Student: The target is a YhcH/YjgK/YiaL family protein from Streptococcus: MIYDHLLNLTHYKDINPNLDLAIDYLLSHDLRNLDIGTYHISPEVILMVQSNQLSESFDHIFEYHKKYLDIHYVIEGHEVIKLGKGDKVEVEEYLGDIGFIKCSEETSFDLRDNYIAFFFPEEAHQPNGMGSLGNYVKKGVLKVLMA

The starting design is a 94-residue minibinder: DKLKELMKKFLKKYLKKKFRRLKKYYKRLNDDDPDDDPDDDPDDDPDGDPEARKEFRSLMRRTYRYMQYVFNQELGVNFSNELFFSFMRQLFRQ

Backbone model:
């Protein structure tokens, strides 16, 4: 898991070439003017621009992926995204590169002001938490194939 | 339209158990006719339990995320939770 400012992302290069491509894209493009949709940066790197309704957390159930790294970047608004930790119990079968797991502990991160969160494969996270700037967020989610 | 047909096929083919549970909870929560669902699962929780309502909301949220994630990744289709909830209300009334 990485949580850092957009301008510090060069510190995380040379880990994976698909991640390098995603970082380079984020540093060279302004996402504010992108329409809601799906953008194929490469066959291994996909950007999803979304408008999501935020909510308060209520169930302590987190999602995870086995093949893809997630990069969460808030274009407009304020989202609270959570990392799931502690004792972990699977709550249903893994399907379509997404699974769900109940976690006994959590850490919250503020996504705003060009702060970005990276979740590596197997890292439990819960997006779309209510922040301080209303019930909606415009965000970019990059899916980066790690293998 | 075409997206709703794809969502219906995906839900029935890959998430059939979840759909059956969702439909059962939905009918109980909306106080509709008692449902003689032939696929009743003996592991289902009792009616009116606050924990059962929490489980319904949780299952709805996870079902949305499954569909949004898979459809976005595999088909390049992006949809909101508003569209998902509208679709589910339509399905449950059938």
């Amino acid at each position: 898991m990485i949580y850092d400012h957009l301008l510090n992302l060069t510190h995380y290069k040379d880990i994976n070439p698909n991640l390098d491509l995603a970082i380079d894209y984020l540093l060279s493009h302004d996402l504010r003017n992108l329409d809601i949709g799906t953008y194929h940066i490469s066959p291994e790197v996909i950007l999803m621009v979304q408008s999501n309704q935020l909510s308060e957390s209520f169930d302590h159930i987190f999602e995870y992926h086995k093949k893809y790294l997630d990069i969460h970047y808030v274009i407009e608004g304020h989202e609270v995204i959570k990392l799931g930790k502690g004792d972990k119990v699977e709550v249903e079968e893994y399907l379509g590169d997404i699974g769900f797991i109940k976690c006994s502990e959590e850490t919250s991160f503020d996504l705003r002001d060009n702060y970005i969160a990276f979740f590596f494969p197997e890292e439990a996270h819960q997006p779309n938490g209510m922040g301080s700037l209303g019930n909606y967020v415009k965000k970019g989610v990059l899916k980066v194939l790690m293998a | 339209d075409k997206l709703k047909e794809l969502m219906k096929k995906f839900l029935k083919k890959y998430l059939k158990k979840k759909f059956r549970r969702l439909k059962k909870y939905y009918k109980r929560l909306n106080d509709d006719d008692p449902d003689d669902d032939p696929d009743d699962d003996p592991d289902d929780d009792p009616d009116g339990d606050p924990e059962a309502r929490k489980e319904f909301r949780s299952l709805m949220r996870r079902t949305y995320r499954y569909m949004q994630y898979v459809f976005n990744q595999e088909l390049g289709v992006n949809f909101s939770n508003e569209l998902f909830f509208s679709f589910m209300r339509q399905l449950f009334r059938q």

How does it sit?

Tutor: Mostly on its second helix. Binder R61, R62 and R65 form salt bridges with the target's D59, E92 and E63, while binder Y66 and Y69 lie against the target's I98. Binder K18, on the first helix, also pairs with target E92, and N78, in a loop, hydrogen-bonds to a target strand at V49. Every structure and binding outcome here is computed, not measured.

Student: The first step is Y66->R, on the second helix. What's it likely to do to binding?

Tutor: Likely enhance it. The tyrosine rests on the target's L95, I98 and F100 and hydrogen-bonds to the E93 backbone. Arginine keeps most of that, adding a salt bridge with target E92 and hydrogen bonds to the L95 and I98 backbone. A long, positive hydrogen-bond donor seems to suit this acidic loop. The best design so far, our parent sequence, now carries R66.

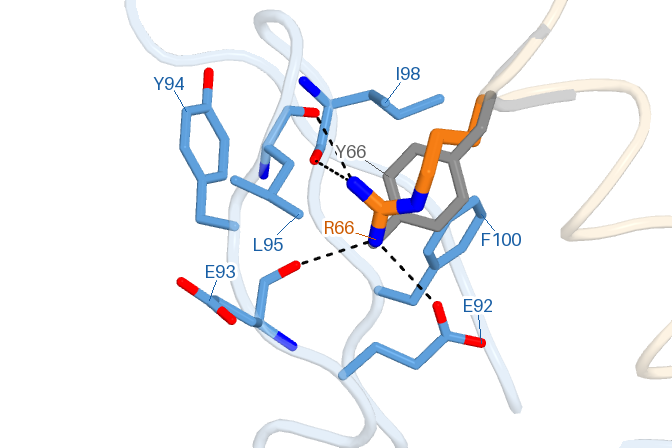
Y66->R near target E92, E93, L95, I98 and F100, with the old side chain gray, the new one orange and target residues blue. Here and below, any dashes link polar atoms that lie close in one sampled model; some don't hold up in repeat predictions, and the text doesn't count them.

Student: I'd welcome your opinion on whether Q73->E, further along that helix, pushes affinity up or down.

Tutor: Down, by prediction. The glutamine only grazes the target. Glutamate gains a salt bridge with target K143 but sits near the negative D97, and that repulsion may outweigh the gain. Q73 stays.

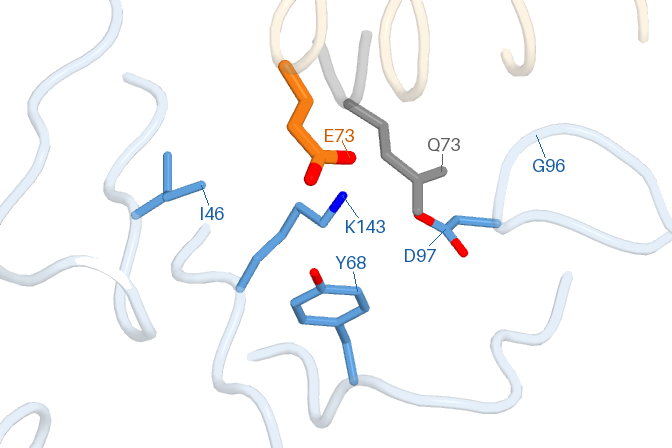
Q73->E near target Y68, D97 and K143.

Student: Is F85->H, on the third helix, expected to increase affinity?

Tutor: No; a decrease is expected. Phenylalanine brushes the target's Q53, while histidine makes no lasting contact. Binder N78 and N81 also lose hydrogen bonds, despite gains elsewhere, so the ring may help position that stretch. We keep F85.

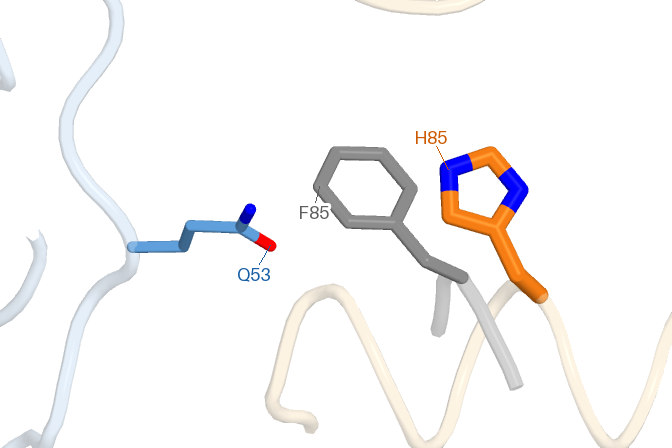
F85->H near target Q53.

Student: True or false: with R65->Y and N81->I together, the binder no longer binds as well as the parent sequence.

Tutor: True, it is predicted to bind far less well. Tyrosine at 65 still touches the target's F100 and hydrogen-bonds to N128, but loses the salt bridge with E63. Isoleucine at 81, on the third helix, cannot make asparagine's hydrogen bond to the target's Q53 backbone. This step can't divide the blame, and neither swap is kept.

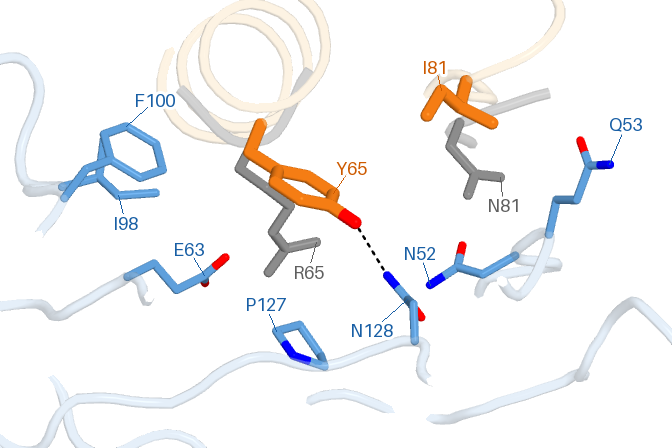
R65->Y and N81->I near target N52, Q53, E63, F100 and N128.

Student: After G76->L, in the loop following the second helix, does the binder bind more or less avidly?

Tutor: Far less avidly, the prediction says. Glycine skims the target's T38, leucine finds no stable contact, and binder N78 loses its hydrogen bonds to the target backbone at G37 and V49. Glycine allows bends that other residues resist, which this loop may need. G76 stays.

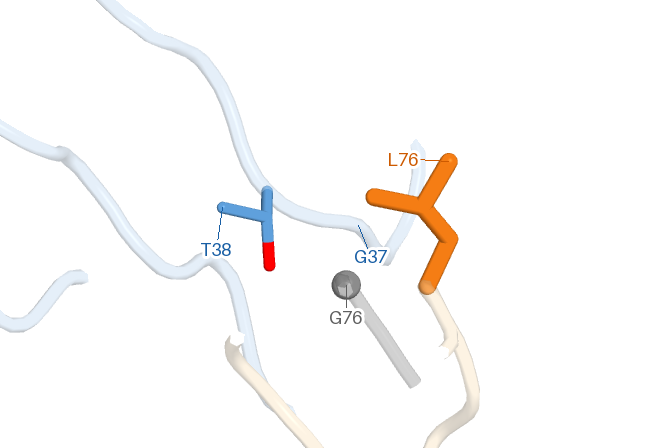
G76->L near target G37 and T38, with the old binder laid onto the new pose.

Student: What's Y69->Q, on the second helix, likely to do?

Tutor: Likely enhance binding. Tyrosine hydrogen-bonds to the target's H65 and D70 and presses against H65, I98 and K143. Glutamine keeps only the I98 contact, so the contacts don't explain the gain, though the ring may be a tight fit there. Q69 joins the parent sequence.

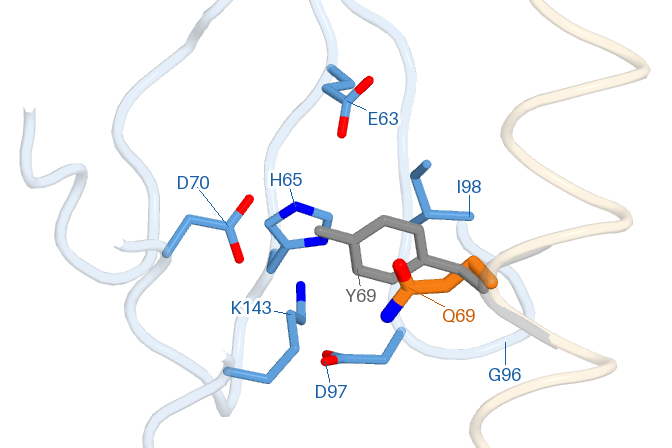
Y69->Q near target H65, D70, I98 and K143.

Student: Does R62->H, on the same helix, push affinity up or down?

Tutor: The prediction points down. Arginine lies along the target's I61, E92 and F100 and forms a salt bridge with E92. Histidine, shorter and mostly neutral, touches only F100, so reach and charge both appear to matter. R62 remains.

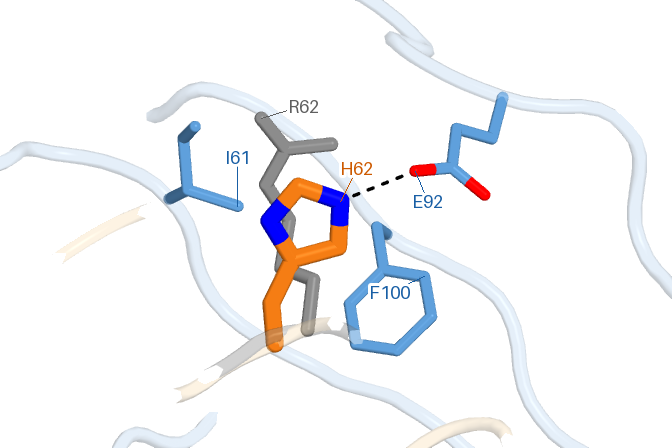
R62->H near target I61, E92 and F100.

Student: Are V70->L and N72->W, made together on the second helix, expected to increase affinity?

Tutor: Yes, an increase is expected. Position 70 shifts its contact from the target's G96 to the hydrophobic L95. At 72, asparagine touches only target M48, while tryptophan spreads over M48, Y68 and K143. Binder Q69 also gains a hydrogen bond to the target's G96 backbone. Burying more nonpolar surface plausibly helps, though neither swap can be credited alone. Both enter the parent sequence.

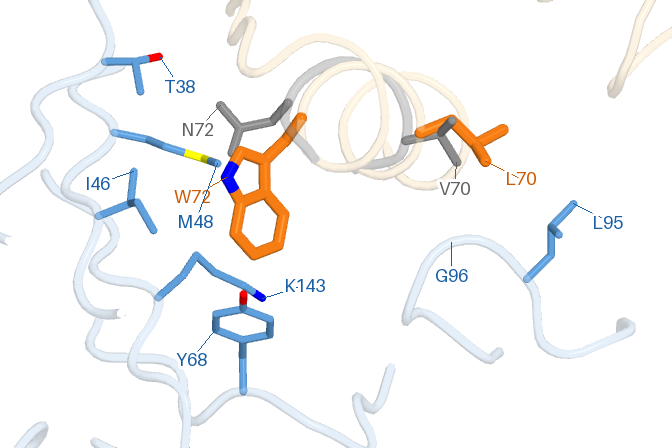
V70->L and N72->W near target M48, Y68, L95, G96 and K143.

Student: True or false: with Q73->E and N78->M, the binder no longer binds as well as the parent sequence.

Tutor: True, predicted binding is much weaker. Position 73 gives up its contact with the target's G96 and pairs with K67, but again lies near the negative D97. Methionine at 78 rests on target M48 and Q50 without asparagine's hydrogen bonds to Q50 and the V49 backbone. Either could hurt, and both are dropped.

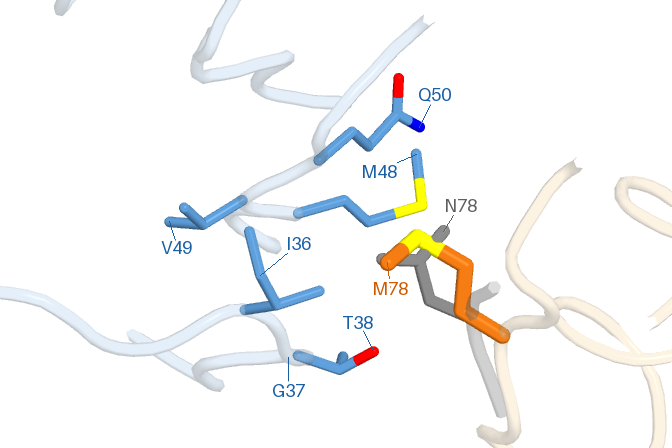
N78->M near target M48, V49 and Q50.

Student: After N81->Q, does it bind more or less avidly?

Tutor: Much less avidly in the model. Glutamine still hydrogen-bonds to the target's Q53 backbone, but the packing against Q53 and the binder's backbone hydrogen bond to N52 disappear. One extra carbon may be enough to spoil a close fit. N81 stays.

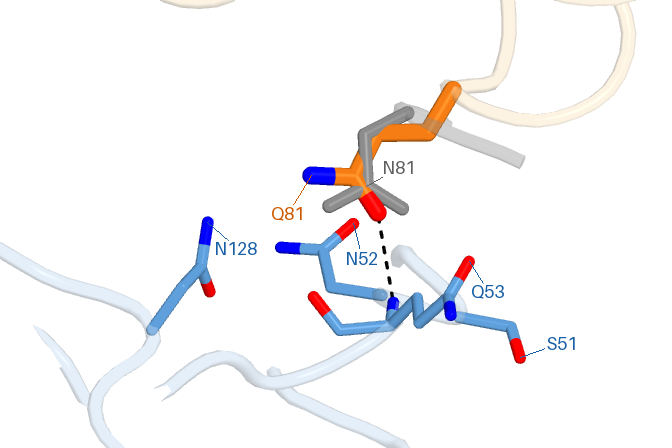
N81->Q near target N52 and Q53.

Student: What are D49->N, on the second helix, and N78->M likely to do together?

Tutor: Likely diminish binding greatly. Position 49 has no lasting target contact in either form. Methionine at 78 touches the target's G37, M48 and Q50, but again lacks the hydrogen bonds to V49 and Q50. That makes it the likelier cause, although this step doesn't isolate it. The parent sequence is unchanged.

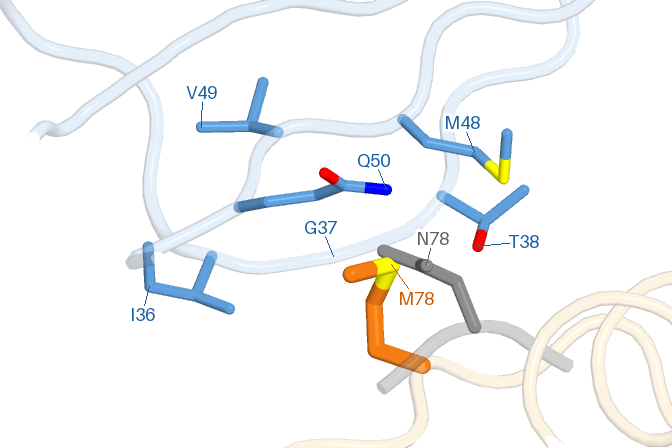
N78->M near target G37, M48, V49 and Q50.

Student: Your opinion on R53->Y, also on the second helix: up or down?

Tutor: Sharply down, as computed. Neither residue holds a contact with the target, so nothing local explains it. Elsewhere, binder K18 loses its salt bridge with target E92, and binder R65 and R66 lose some packing, which hints at an indirect effect. We keep R53.

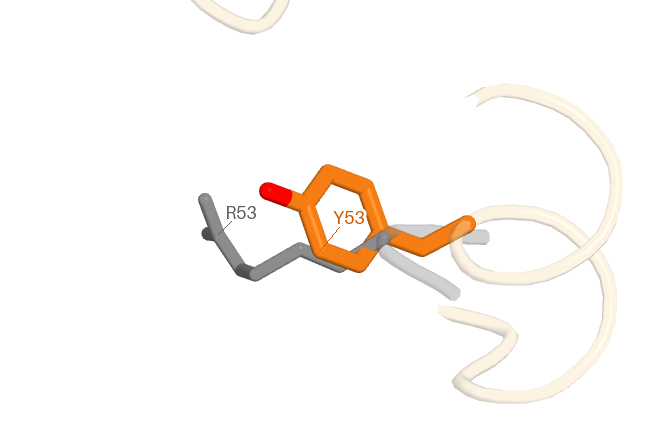
R53->Y, with no target residue close enough to draw.

Student: Is F79->V, in the loop beside N78, expected to increase affinity?

Tutor: No; a large decrease is expected. Phenylalanine only grazes the target's Q50, and valine makes no steady contact. That seems too small a loss to explain the drop, so the ring may support the binder's own shape. F79 stays.

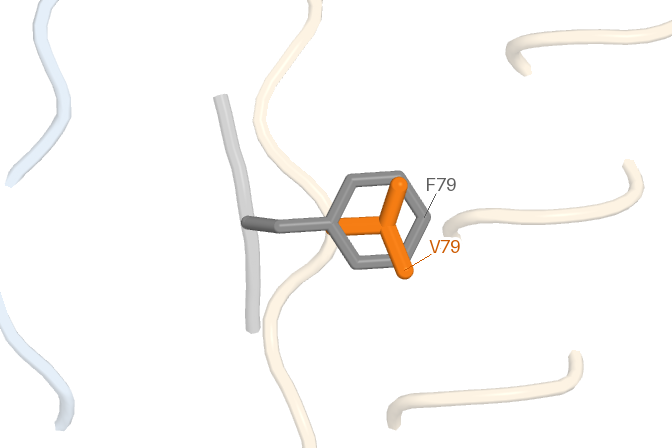
F79->V, with no target residue near enough to show.

Student: True or false: with N78->M alone, the binder no longer binds as well as the parent sequence.

Tutor: True, it is predicted to bind far less well. Methionine touches the target's G37 and Q50, and its backbone hydrogen-bonds to T38, but the bonds to V49 and Q50 are gone. This swap is enough on its own for a large drop, suggesting that the strand needs a small polar partner. N78 is retained.

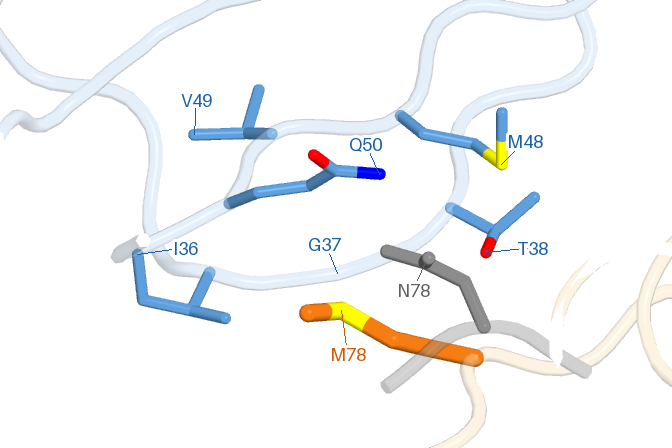
N78->M near target G37, T38, V49 and Q50.

Student: After F79->Q, is binding more or less avid?

Tutor: Less avid, by prediction, though the drop is milder than with valine. Both phenylalanine and glutamine just brush the target's Q50, so the contacts again say little. A structural role for the ring would fit both results, and it stays.

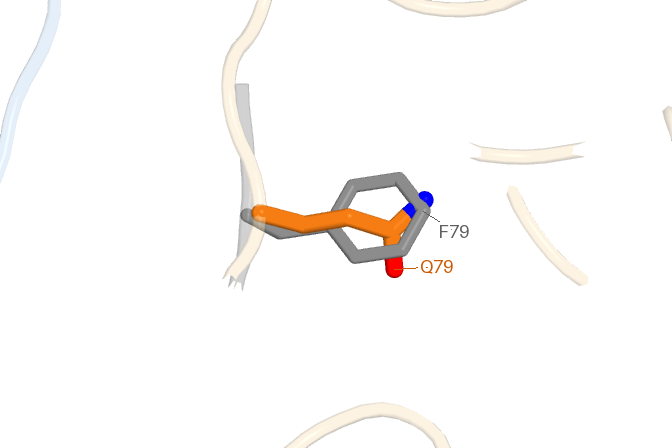
F79->Q, with no target residue within drawing range.

Student: What's P34->D, in the binder's long acidic loop, likely to do to binding?

Tutor: Likely nothing. Neither proline nor aspartate has a lasting contact with the target, so the added charge presumably faces solvent. The parent sequence keeps P34.

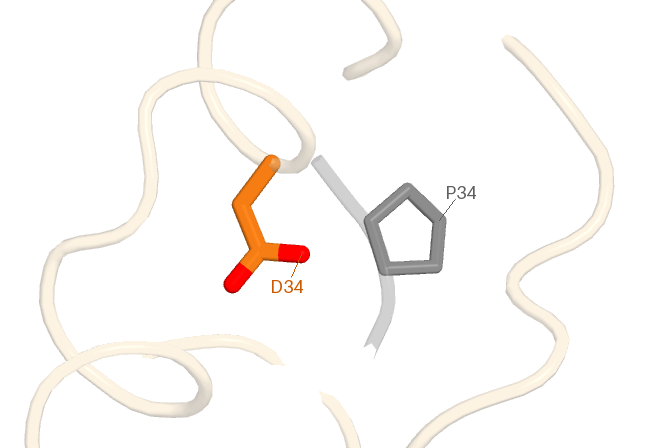
P34->D, with the old binder laid onto the new pose and no target residue close enough to draw.

Student: Does R65->Y by itself push affinity up or down?

Tutor: Down, in the model. Tyrosine lies against the target's E63, F100 and P127 and hydrogen-bonds to N128, but this apparently cannot replace arginine's salt bridge with E63. The larger drop alongside N81->I suggests that isoleucine hurt too, though the parent sequence was different then. R65 stays.

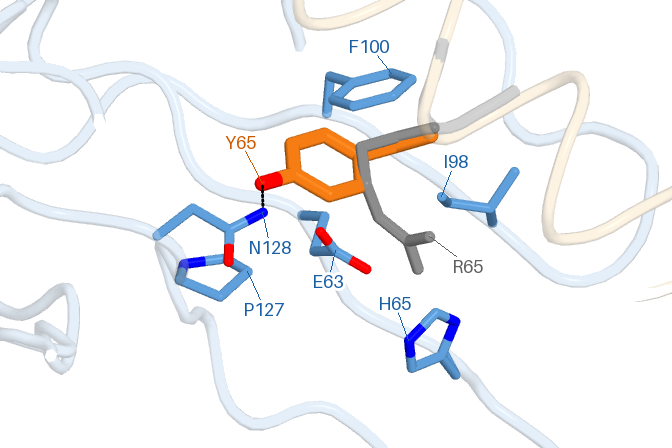
R65->Y near target E63, F100, P127 and N128.

Student: Is P42->E, in the acidic loop, expected to increase affinity?

Tutor: No; no change is expected. Neither residue engages the target, so this position seems to lie outside the interface. The swap isn't carried forward.

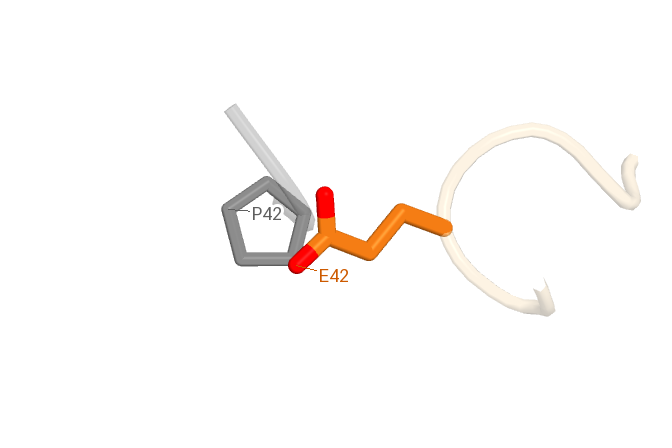
P42->E, with the old binder laid onto the new pose and no target residue near enough to show.

Student: Which design comes out best overall?

Tutor: The one carrying Y66->R, Y69->Q, V70->L and N72->W: DKLKELMKKFLKKYLKKKFRRLKKYYKRLNDDDPDDDPDDDPDDDPDGDPEARKEFRSLMRRTYRRMQQLFWQELGVNFSNELFFSFMRQLFRQ

It is predicted to bind far better than the starting design, and its modelled interface is confident.

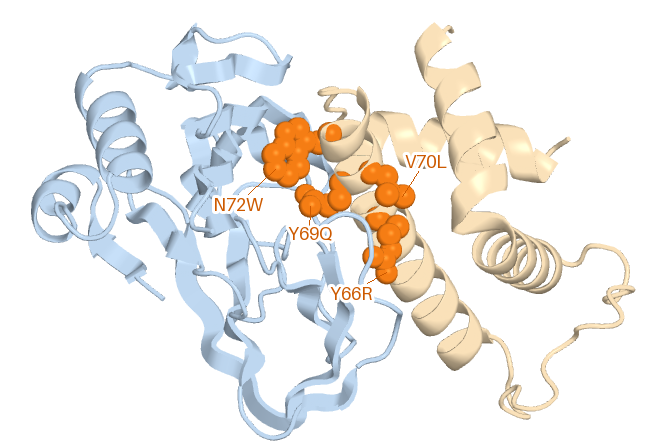
The whole final complex, with the target pale blue, the binder pale orange and the side chains that differ from the start as orange spheres.

Student: So what does this target want from a binder?

Tutor: The predictions favor a helix that presents arginines to its acidic residues. Binder R62 and R66 pair with target E92, R65 with E63, and R61 with D59, while the long side chains at 62, 65 and 66 also cover the target's F100. Further along, they favor glutamine over tyrosine at binder position 69, beside the target's G96 and D97 backbone. They also favor the hydrophobic pair of binder L70, against target L95, and W72, against target M48, Y68 and K143.

Beyond that helix, they favor short, hydrogen-bonding asparagines at binder positions 78 and 81, along the target's strand from V49 to Q53. Binder R53, G76, F79 and F85 seem worth keeping even though they touch the target little or not at all, whereas loop positions 34 and 42 tolerate acidic swaps.

The predictions disfavor trading the arginines at 62 or 65 for rings, placing a negative charge at 73 near the target's D97, crowding the loop at 76, and putting longer or greasier side chains at 78 or 81.